# Mutating a minibinder against an OmpA-like domain

The target is an OmpA-like domain-containing protein from Burkholderiaceae, and the sequence used here may be just one domain of it. The site is a surface made of helices, strand residues and nearby loops, with both nonpolar and charged side chains.

Target sequence: MLMLLAGCQNTPPKHGLTAAQITALKQAGFHETDEGWEFGINDKVLFETDKFELQPAAQDVITRVASTLLKVGISTVRVYGYTDSTGSDAHNELLSEQRAKAVADELVVAGMARNGLTPIGAGKSHPVADNGTAEGRAQNRRVAIVISTH

Starting binder, 66 residues: MSEALRRLMAGLGELQRVMVESILRSRGPRFKAMSEEELAEELADMFFGSPERRYHKEAVREARAQ

Computed backbone of the complex, before any changes:
């Protein structure tokens, strides 16, 4: 049960996050990936179809993300926009970049410093669900807030 | 709140719960037509990827069947 503290002390500090920060991220709903810690927000929550203007519900969650991260001293994040596998690559990359930027701008409004935020349009890379189903494509259309451990 | 939505909420972290609550409060145009059961299933599809999504989606379906 306390393996975590002893394990963290014996592991080379590759991650750059304290045990307290990791606990807070887990409780908030971030999950561990190969790149670090990620919180994904589906585009249907954030935007209307083919738009990059935030819906009112998105503002509340982004504000809470910002306060959660700042409370535990995390000020550097990457914001990735992702699409499903449909549509042209050029359109998907542009829209995903615009969406990532919109989320980053809202994080700044909520108190995070702009120089700690890196918005990235990643297009259809890194699917998290089956692009062969409507449900999977909806899951792949997302913005992810990533705390890099590299 | 329906049982399906309650089961979904129980599996969410704090940020996902805030998101669901804000959707329910704001009731954006595309969410206004959904029943709570439909919303719970849609949110399960949206918020969880990979094995965790399948687990939570089944829990919502189980609650809805009751």
């Amino acid at each position: 049960m306390l393996m975590l503290l002893a394990g963290c002390q014996n592991t080379p500090p590759k991650h750059g996050l304290t045990a307290a920060q990791i606990t807070a991220l887990k409780q908030a709903g971030f999950h561990e990936t190969d790149e670090g810690w990620e919180f994904g927000i589906n585009d249907k929550v954030l935007f209307e179809t083919d738009k990059f203007e935030l819906q009112p519900a998105a503002q509340d969650v982004i504000t809470r993300v910002a306060s959660t991260l700042l409370k535990v001293g995390i000020s550097t994040v990457r914001v990735y926009g992702y699409t499903d596998s449909t549509g042209s690559d050029a359109h998907n990359e542009l829209l995903s970049e615009q969406r990532a930027k919109a989320v980053a701008d809202e994080l700044v409004v909520a108190g995070m410093a702009r120089n700690g935020l890196t918005p990235i349009g990643a297009g259809k890379s890194h699917p998290v669900a089956d692009n062969g189903t409507a449900e999977g494509r909806a899951q792949n259309r997302r913005v992810a807030i990533v705390i890099s451990t590299h | 709140m329906s049982e399906a939505l309650r089961r979904l909420m129980a599996g969410l972290g704090e940020l996902q719960r805030v998101m669901v609550e804000s959707i329910l409060r704001s009731r954006g145009p595309r969410f206004k037509a959904m029943s709570e059961e439909e919303l719970a299933e849609e949110l399960a599809d949206m918020f969880f990827g990979s094995p965790e999504r399948r687990y939570h989606k089944e829990a919502v379906r189980e609650a809805r069947a009751q």

All structures here are computed, and every verdict rests on a prediction of the interface, with no affinity measured. The model cannot place the starting binder on the target with confidence. Each candidate adds script-chosen mutations to the best design so far and is compared with it. Mutated positions always belong to the binder.

## 1. V18F + M19I

Both positions lie in the binder's second helix, and neither has contacts to describe without a reliable starting pose. The pair is predicted to stabilize the complex, and this becomes the best design so far.

F18 lies against target D60, V61 and R64, while I19 meets target F39, V45 and V61. An aromatic ring can cover the aliphatic stems of charged residues, and isoleucine suits a nonpolar patch. Together they probably anchor the helix, though their shares cannot be separated.

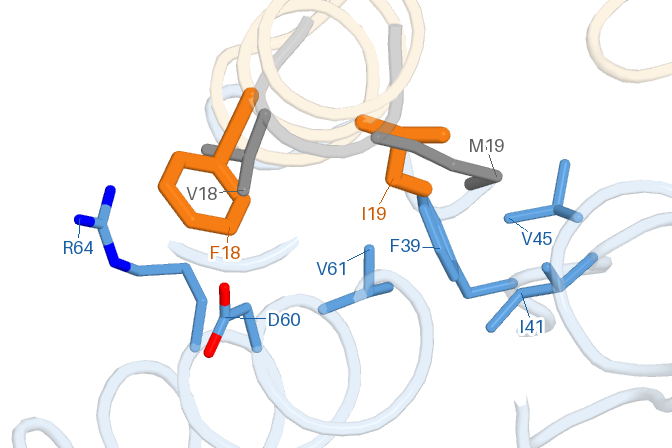
V18F and M19I near target F39, V45, D60, V61 and R64, with old side chains gray, new ones orange and target residues blue. The close-ups each come from a single predicted structure, whose polar contacts are dashed; the description keeps to bonds found in a majority of the models.

## 2. Q16L + E42I

Q16, in helix 2, rests on target F39, and E42, in helix 3, forms a salt bridge with target K44. This candidate is much less likely to bind, by the model, and is dropped.

No dependable pose remains. Isoleucine cannot pair with lysine's charge, and leucine lacks glutamine's polar tip, so either change could be responsible.

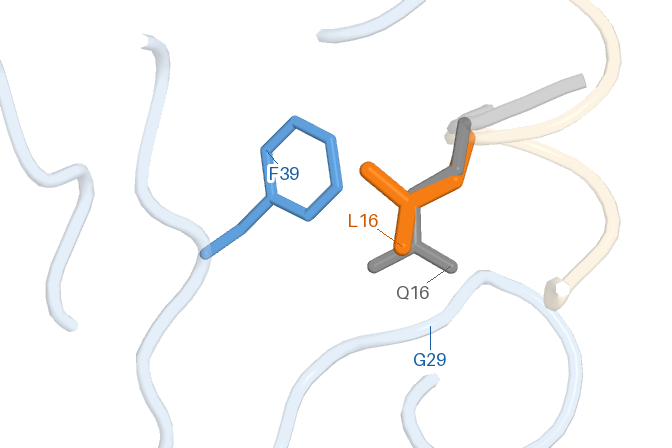
Q16L beside target G29 and F39.

## 3. S26A + R30M

Both are loop residues. S26 grazes target A57, while R30 lies against target K44 and hydrogen-bonds to target T49. The mutations are predicted to be harmless but bring no real gain, so neither is kept.

A26 is as peripheral as the serine was, and M30 makes no lasting contact. The arginine's interactions therefore look dispensable.

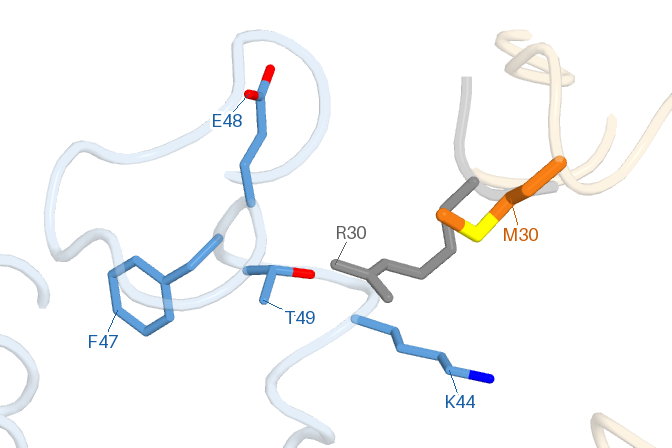
R30M near target K44, F47, E48 and T49.

## 4. R30Y + E37D

R30 again starts with its contacts to target K44 and T49, while E37, in helix 3, has no regular partner on the target. The candidate comes out ahead in the prediction, and both mutations are carried forward.

Y30 keeps the contact with K44 but gives up the hydrogen bond, and D37 stays off the interface. A ring may cover the lysine's stem better than flexible arginine or methionine, although D37 could also contribute. The gain comes even though binder L15 leaves target T68 and binder E42 loses its salt bridge, so that charge pair appears optional.

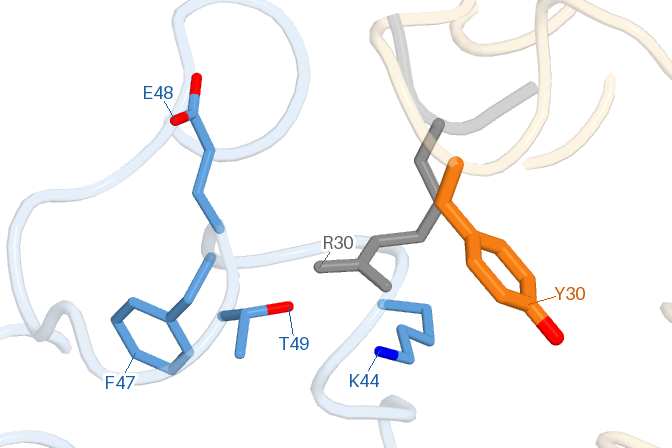
R30Y near target K44, F47, E48 and T49.

## 5. I19Y + P29E

I19 sits on target F39, V45 and V61, and loop residue P29 only brushes target E48 and Q55. The model predicts that these mutations strongly destabilize the complex, and they are discarded.

The binder loses its defined placement. Tyrosine may be too large and polar for the patch under position 19. Glutamate at 29 also frees the loop's backbone and brings a negative charge near target E48.

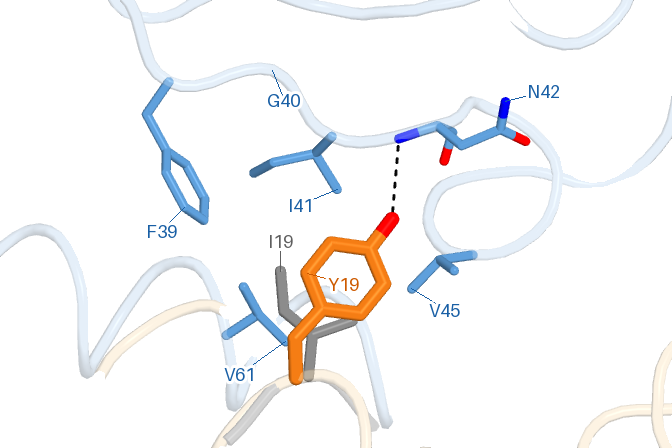
I19Y among target F39, I41, N42, V45 and V61.

## 6. G13F + S22A

G13, in the loop before helix 2, skims target Q27, A28 and G29. S22, within that helix, has only slight contact with target A57 and V61. By the model, the result is more likely to bind, and it becomes the best design so far.

F13 covers target A28 and G29, whose small size leaves room for a ring. A22 settles on target A57, and alanine also favors a helix more than serine does. Elsewhere, binder E14 gains contact with target Q27, binder R25 forms a salt bridge with target D60, and binder P29 meets target E48. The helix seems better seated at both ends, through either mutation or both.

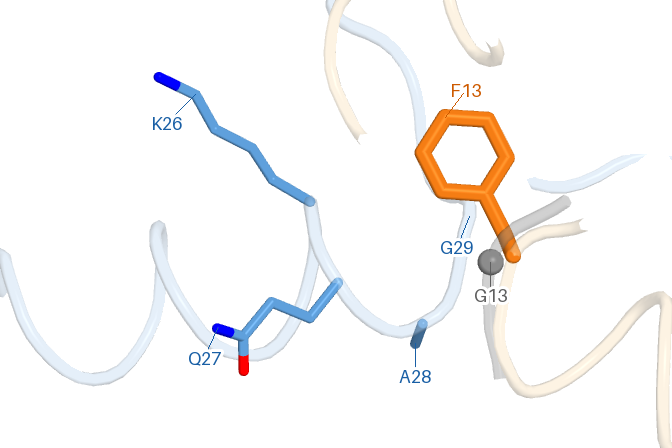
G13F beside target K26, Q27, A28 and G29.

## 7. F18Y + P29L

F18 covers target D60, V61 and R64, and P29 now rests against target E48. This pair falls far behind in the prediction and is not kept.

The model finds no convincing pose. Tyrosine's hydroxyl may be hard to accommodate against the target helix, or the binder's loop may need proline's rigidity. Both replacements of P29 have accompanied a lost pose, but each came with a mutation in helix 2.

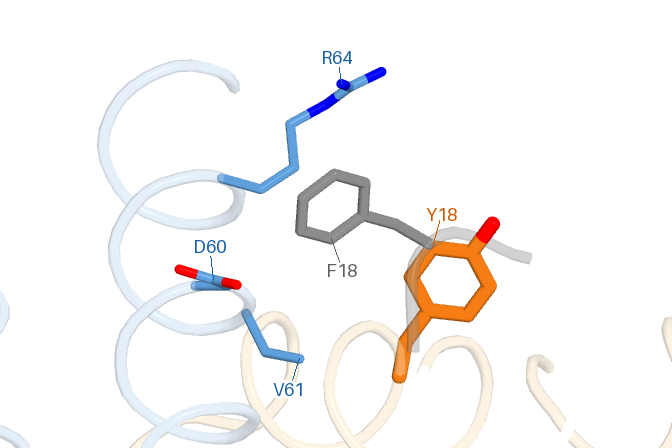
F18Y, laid onto the earlier design's pose, near target D60, V61 and R64.

## 8. I23Y + E52I

I23, in helix 2, lightly touches target V45 and A57, while E52, in helix 4, has no consistent target contact. The combination is predicted to be very harmful and is set aside.

Y23 reaches target K44 and V45, I52 stays off the interface, and the pose shifts. Binder E42 regains its salt bridge with K44, and binder D45 gains a backbone hydrogen bond to target N42. However, binder A22, R25 and P29 lose their contacts with target A57, D60 and E48. The bulky ring plausibly pries this end of helix 2 away.

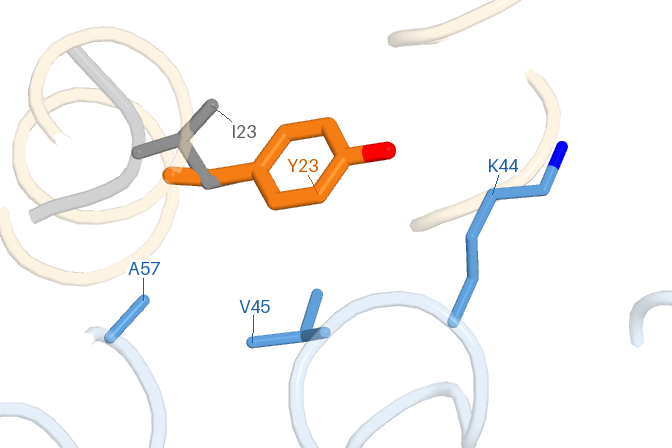
I23Y near target K44, V45 and A57.

## 9. F18V + I23V

Here both side chains shrink: F18, on target D60, V61 and R64, and I23, at the edge of target V45 and A57. The candidate comes out about level in the prediction, so the best design so far stands.

V18 holds V61 and R64 but not D60, and V23 sits against V45. Binder L15 picks up target F30, while binder E14 stops packing against target Q27. The ring at 18 is evidently not essential in this setting, perhaps because the helix resettles around the valines.

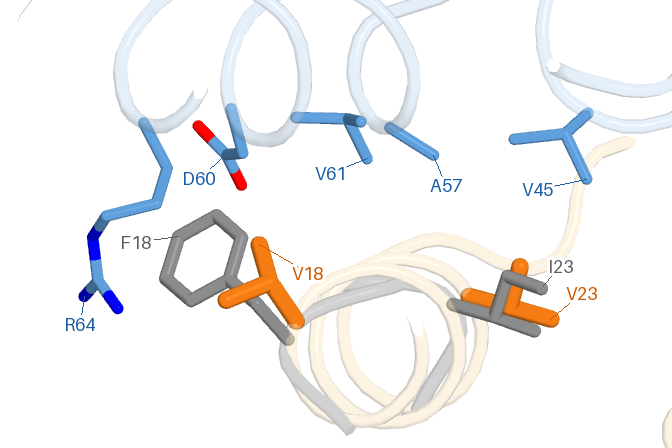
F18V and I23V near target V45, A57, D60, V61 and R64.

## 10. L15V + F18L

L15, in helix 2, nestles among target A28, F39, R64 and V65 and shares a backbone hydrogen bond with A28. F18 lies on target D60, V61 and R64. Binding is far less likely, by the model, and the candidate is rejected.

No reliable pose survives. Since position 18 accepted valine in candidate 9, L15V is the stronger suspect, though it is not isolated. Valine is shorter and less comfortable in a helix, and may leave this hollow underfilled.

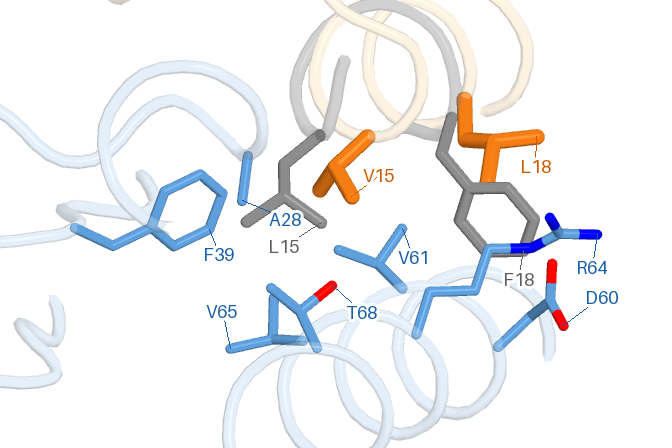
L15V and F18L among target A28, F39, D60, V61, R64, V65 and T68.

## 11. E14K + I19L

E14, at the start of helix 2, lies against target Q27, and their backbones share a hydrogen bond. I19 contacts target F39, V45 and V61. These mutations are predicted to destabilize the complex severely, and neither is retained.

The binder can no longer be placed confidently. Leucine branches differently from isoleucine and may fit the patch poorly. The charge reversal at 14, in the neighborhood of target R64, is also a possible cause.

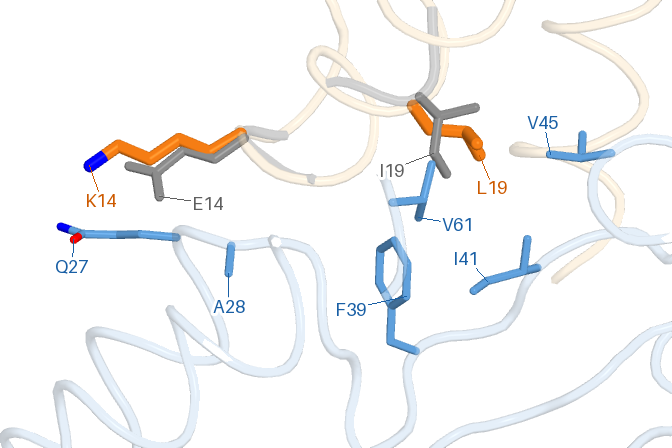
E14K and I19L near target Q27, A28, F39, V45 and V61.

## 12. M46H + E52S

M46, in helix 3, lies against target N42 and K44 and has a backbone hydrogen bond to target Q139. E52 has no regular target partner. The prediction puts this candidate well behind, and it is dropped.

H46 keeps only the N42 contact, and S52 remains off the interface. The pose shifts, separating binder A22 from target A57 and breaking a backbone hydrogen bond between binder D45 and target Q139. A rigid, polar ring probably cannot follow the surface as methionine does, although an indirect effect of E52S is possible.

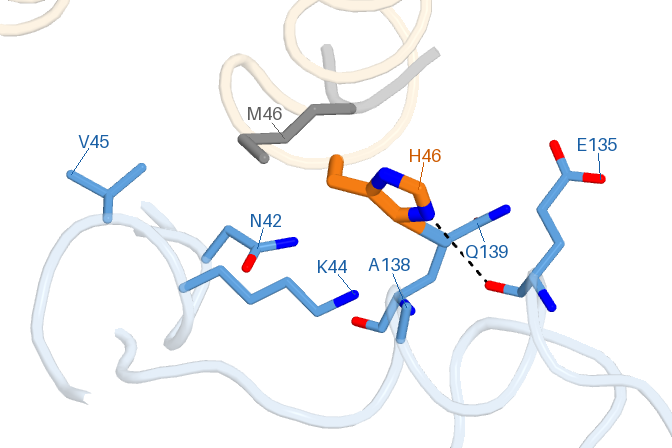
M46H near target N42, K44, V45, E135 and Q139.

## 13. A22R + M46S

A22 sits on target A57, and M46 contacts target N42, K44 and Q139. The pair is predicted to be highly harmful, leaving the best design so far unchanged.

There is no trustworthy pose to inspect. Arginine may crowd the close approach to A57, while serine removes most of methionine's nonpolar surface. Either could be enough.

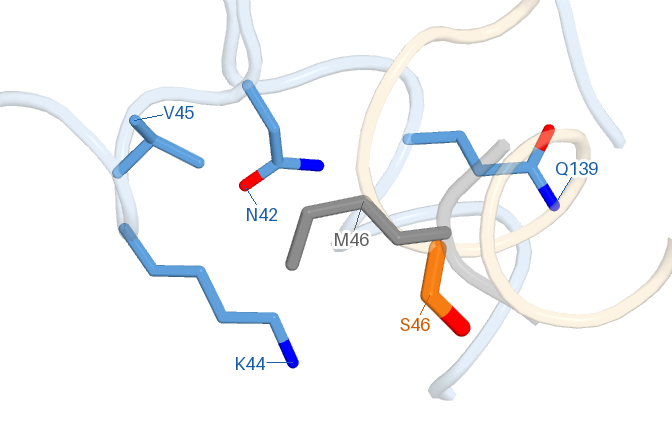
M46S near target N42, K44, V45 and Q139.

## 14. Q16R + A22P

Both mutations fall in helix 2, where Q16 touches target F39 and A22 touches target A57. The model rates this candidate much less likely to bind, and it is discarded.

Its placement is uncertain. Proline within a helix removes a backbone hydrogen bond and tends to kink it, which could disturb the whole binding face. Arginine beside F39 may add to the cost.

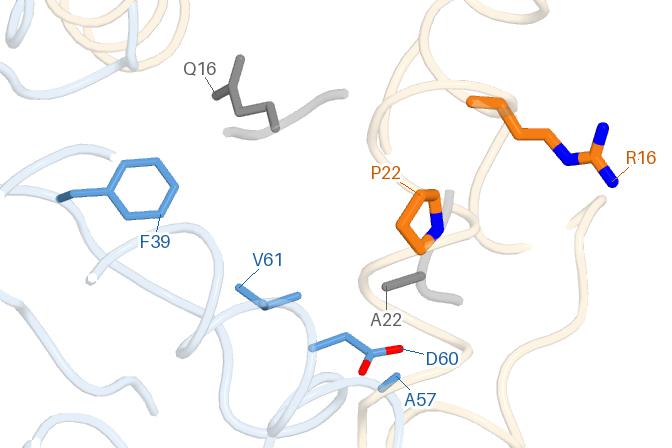
Q16R and A22P, laid onto the earlier design's pose, near target F39, A57, D60 and V61.

## 15. F18V + I19M

This restores the starting residues in place of F18, on target D60, V61 and R64, and I19, on target F39, V45 and V61. It comes out behind in the prediction and is not adopted.

V18 touches only R64, while M19 reaches the same residues as isoleucine. Binder E14 trades its contacts with target Q27 for a salt bridge with R64, binder L15 gains target F30, and binder A22 gains D60. Since F18V was tolerated alongside I23V, the decline may reflect a preference for compact isoleucine at 19, or the absence of compensation from V23.

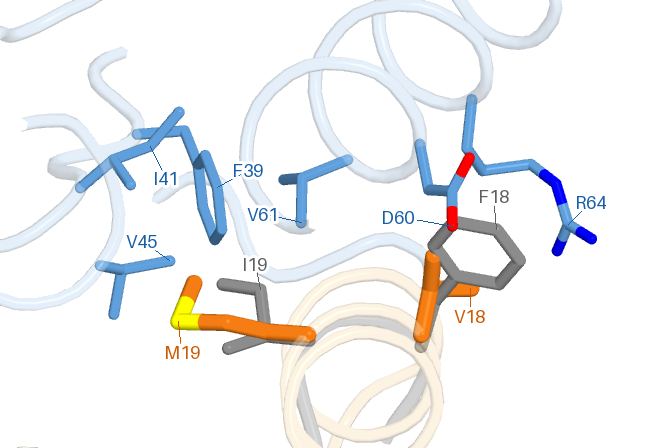
F18V and I19M near target F39, V45, D60, V61 and R64.

## 16. A10E + A44V

Neither A10, in helix 1, nor A44, in helix 3, makes a lasting target contact. The mutations are predicted to be helpful, and this becomes the best design so far.

E10 and V44 also stay off the interface, but binder L15 gains contact with target F30. That contact appeared without benefit in candidates 9 and 15, so the contacts do not explain the result. An effect on the binder's own fold is possible.

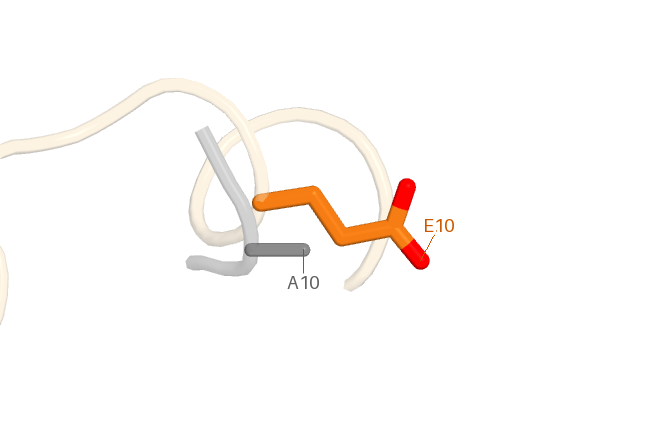
A10E, with no target residue close enough to be drawn.

## 17. E14P + R54E

E14 contacts target Q27 through packing and a backbone hydrogen bond, while R54, in helix 4, has no consistent target partner. Predicted stability is essentially unchanged, and the mutations are not kept.

P14 rests on target A28 in place of Q27, and E54 makes no regular contact. Proline is often comfortable at the start of a helix, and its new packing may offset the lost hydrogen bond.

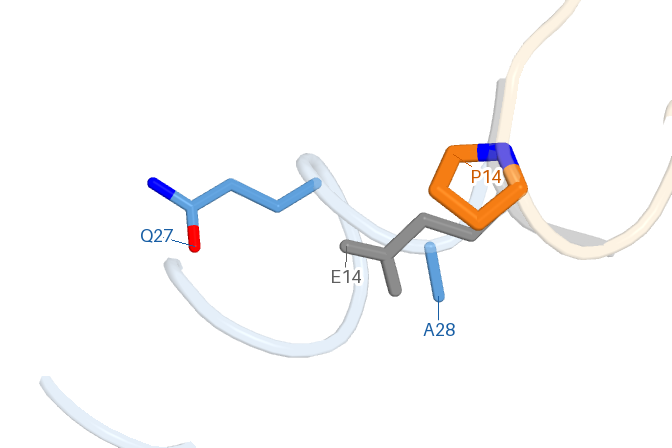
E14P beside target Q27 and A28.

## 18. E14P + E58Q

The same replacement of E14, which contacts target Q27, is paired with a change at E58, a helix 4 residue off the interface. This is predicted to be harmless, with no gain to carry forward.

P14 again lies on target A28, and Q58 finds no target partner. The repeat supports position 14 tolerating proline.

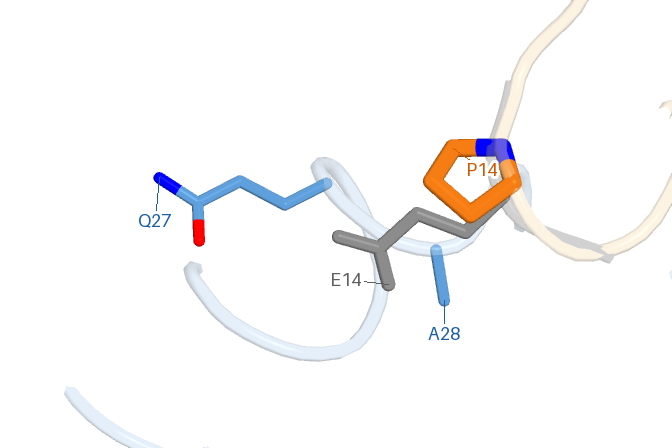
E14P near target Q27 and A28.

## 19. E14P + H56Q

E14, against target Q27, again becomes proline, now with a mutation at H56, which sits in helix 4 without a stable target contact. The candidate comes out far behind in the prediction and is dropped.

P14 meets target A28 as before, and Q56 stays off the interface. Binder E42 regains its salt bridge with target K44, but binder F48 loses a backbone hydrogen bond to target Q139. Because E14P was tolerated twice, H56Q is the likely cause. The histidine may help hold the binder's loop near Q139 in place.

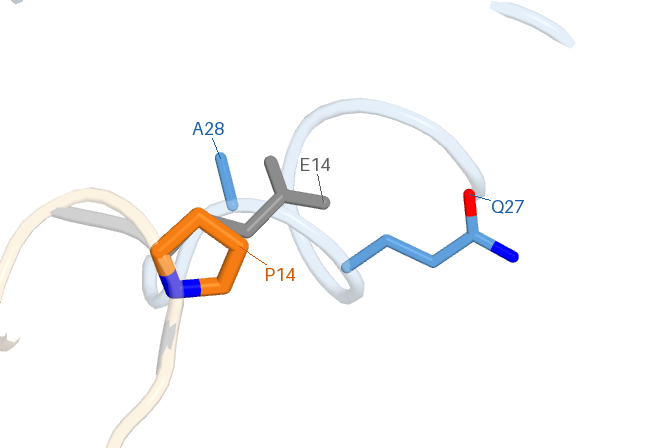
E14P next to target Q27 and A28.

## The final design

Candidate 16 is the overall best, carrying A10E + G13F + V18F + M19I + S22A + R30Y + E37D + A44V. It has a confidently modelled interface and is predicted to be far more likely to bind than the start.

Final sequence: MSEALRRLMEGLFELQRFIVEAILRSRGPYFKAMSEDELAEELVDMFFGSPERRYHKEAVREARAQ

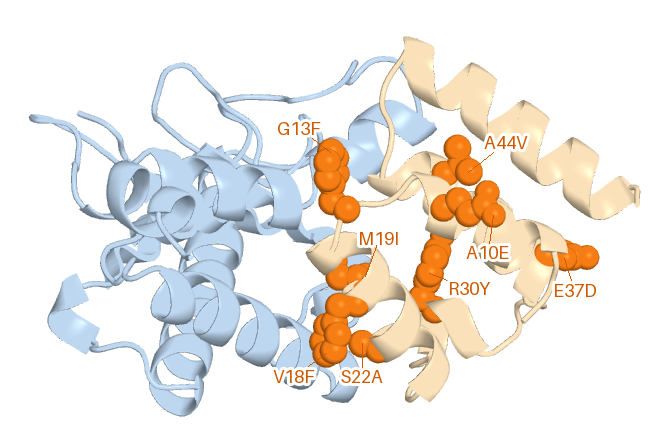
The whole final complex, with the target pale blue, the binder pale orange and side chains that differ from the start as orange spheres.

## What this target wants

The predictions favor a helix with a nonpolar face laid across target F39, V45, V61 and V65. Binder L15 fills the hollow by target A28, F30, F39, R64 and V65, and I19 covers F39, V45 and V61. Binder F18 lies over target D60, V61 and R64, though valine can serve when paired with V23, and binder Q16 flanks F39.

At one end, the favored design puts a ring at 13 over target G29, and binder E14 and L15 make backbone hydrogen bonds to target Q27 and A28. At the other, it has small A22 against target A57, a modest aliphatic residue at 23, and R25 paired with target D60. Beyond the helix, binder P29 meets target E48, aromatic Y30 and F31 cover target K44, and flexible, nonpolar M46 lies on target N42 and V45. Binder D45, F48 and R53 hydrogen-bond to target Q139.

The predictions argue against shortening L15, replacing I19, adding bulk at 22 or 23, putting proline inside helix 2, or making position 46 polar. They also advise caution with Q16, P29 and tyrosine at 18. These warnings come from paired mutations, so individual blame remains uncertain. A salt bridge to target K44 does not by itself signal a better design, and residues off the interface, such as binder H56, can still matter to the predicted complex.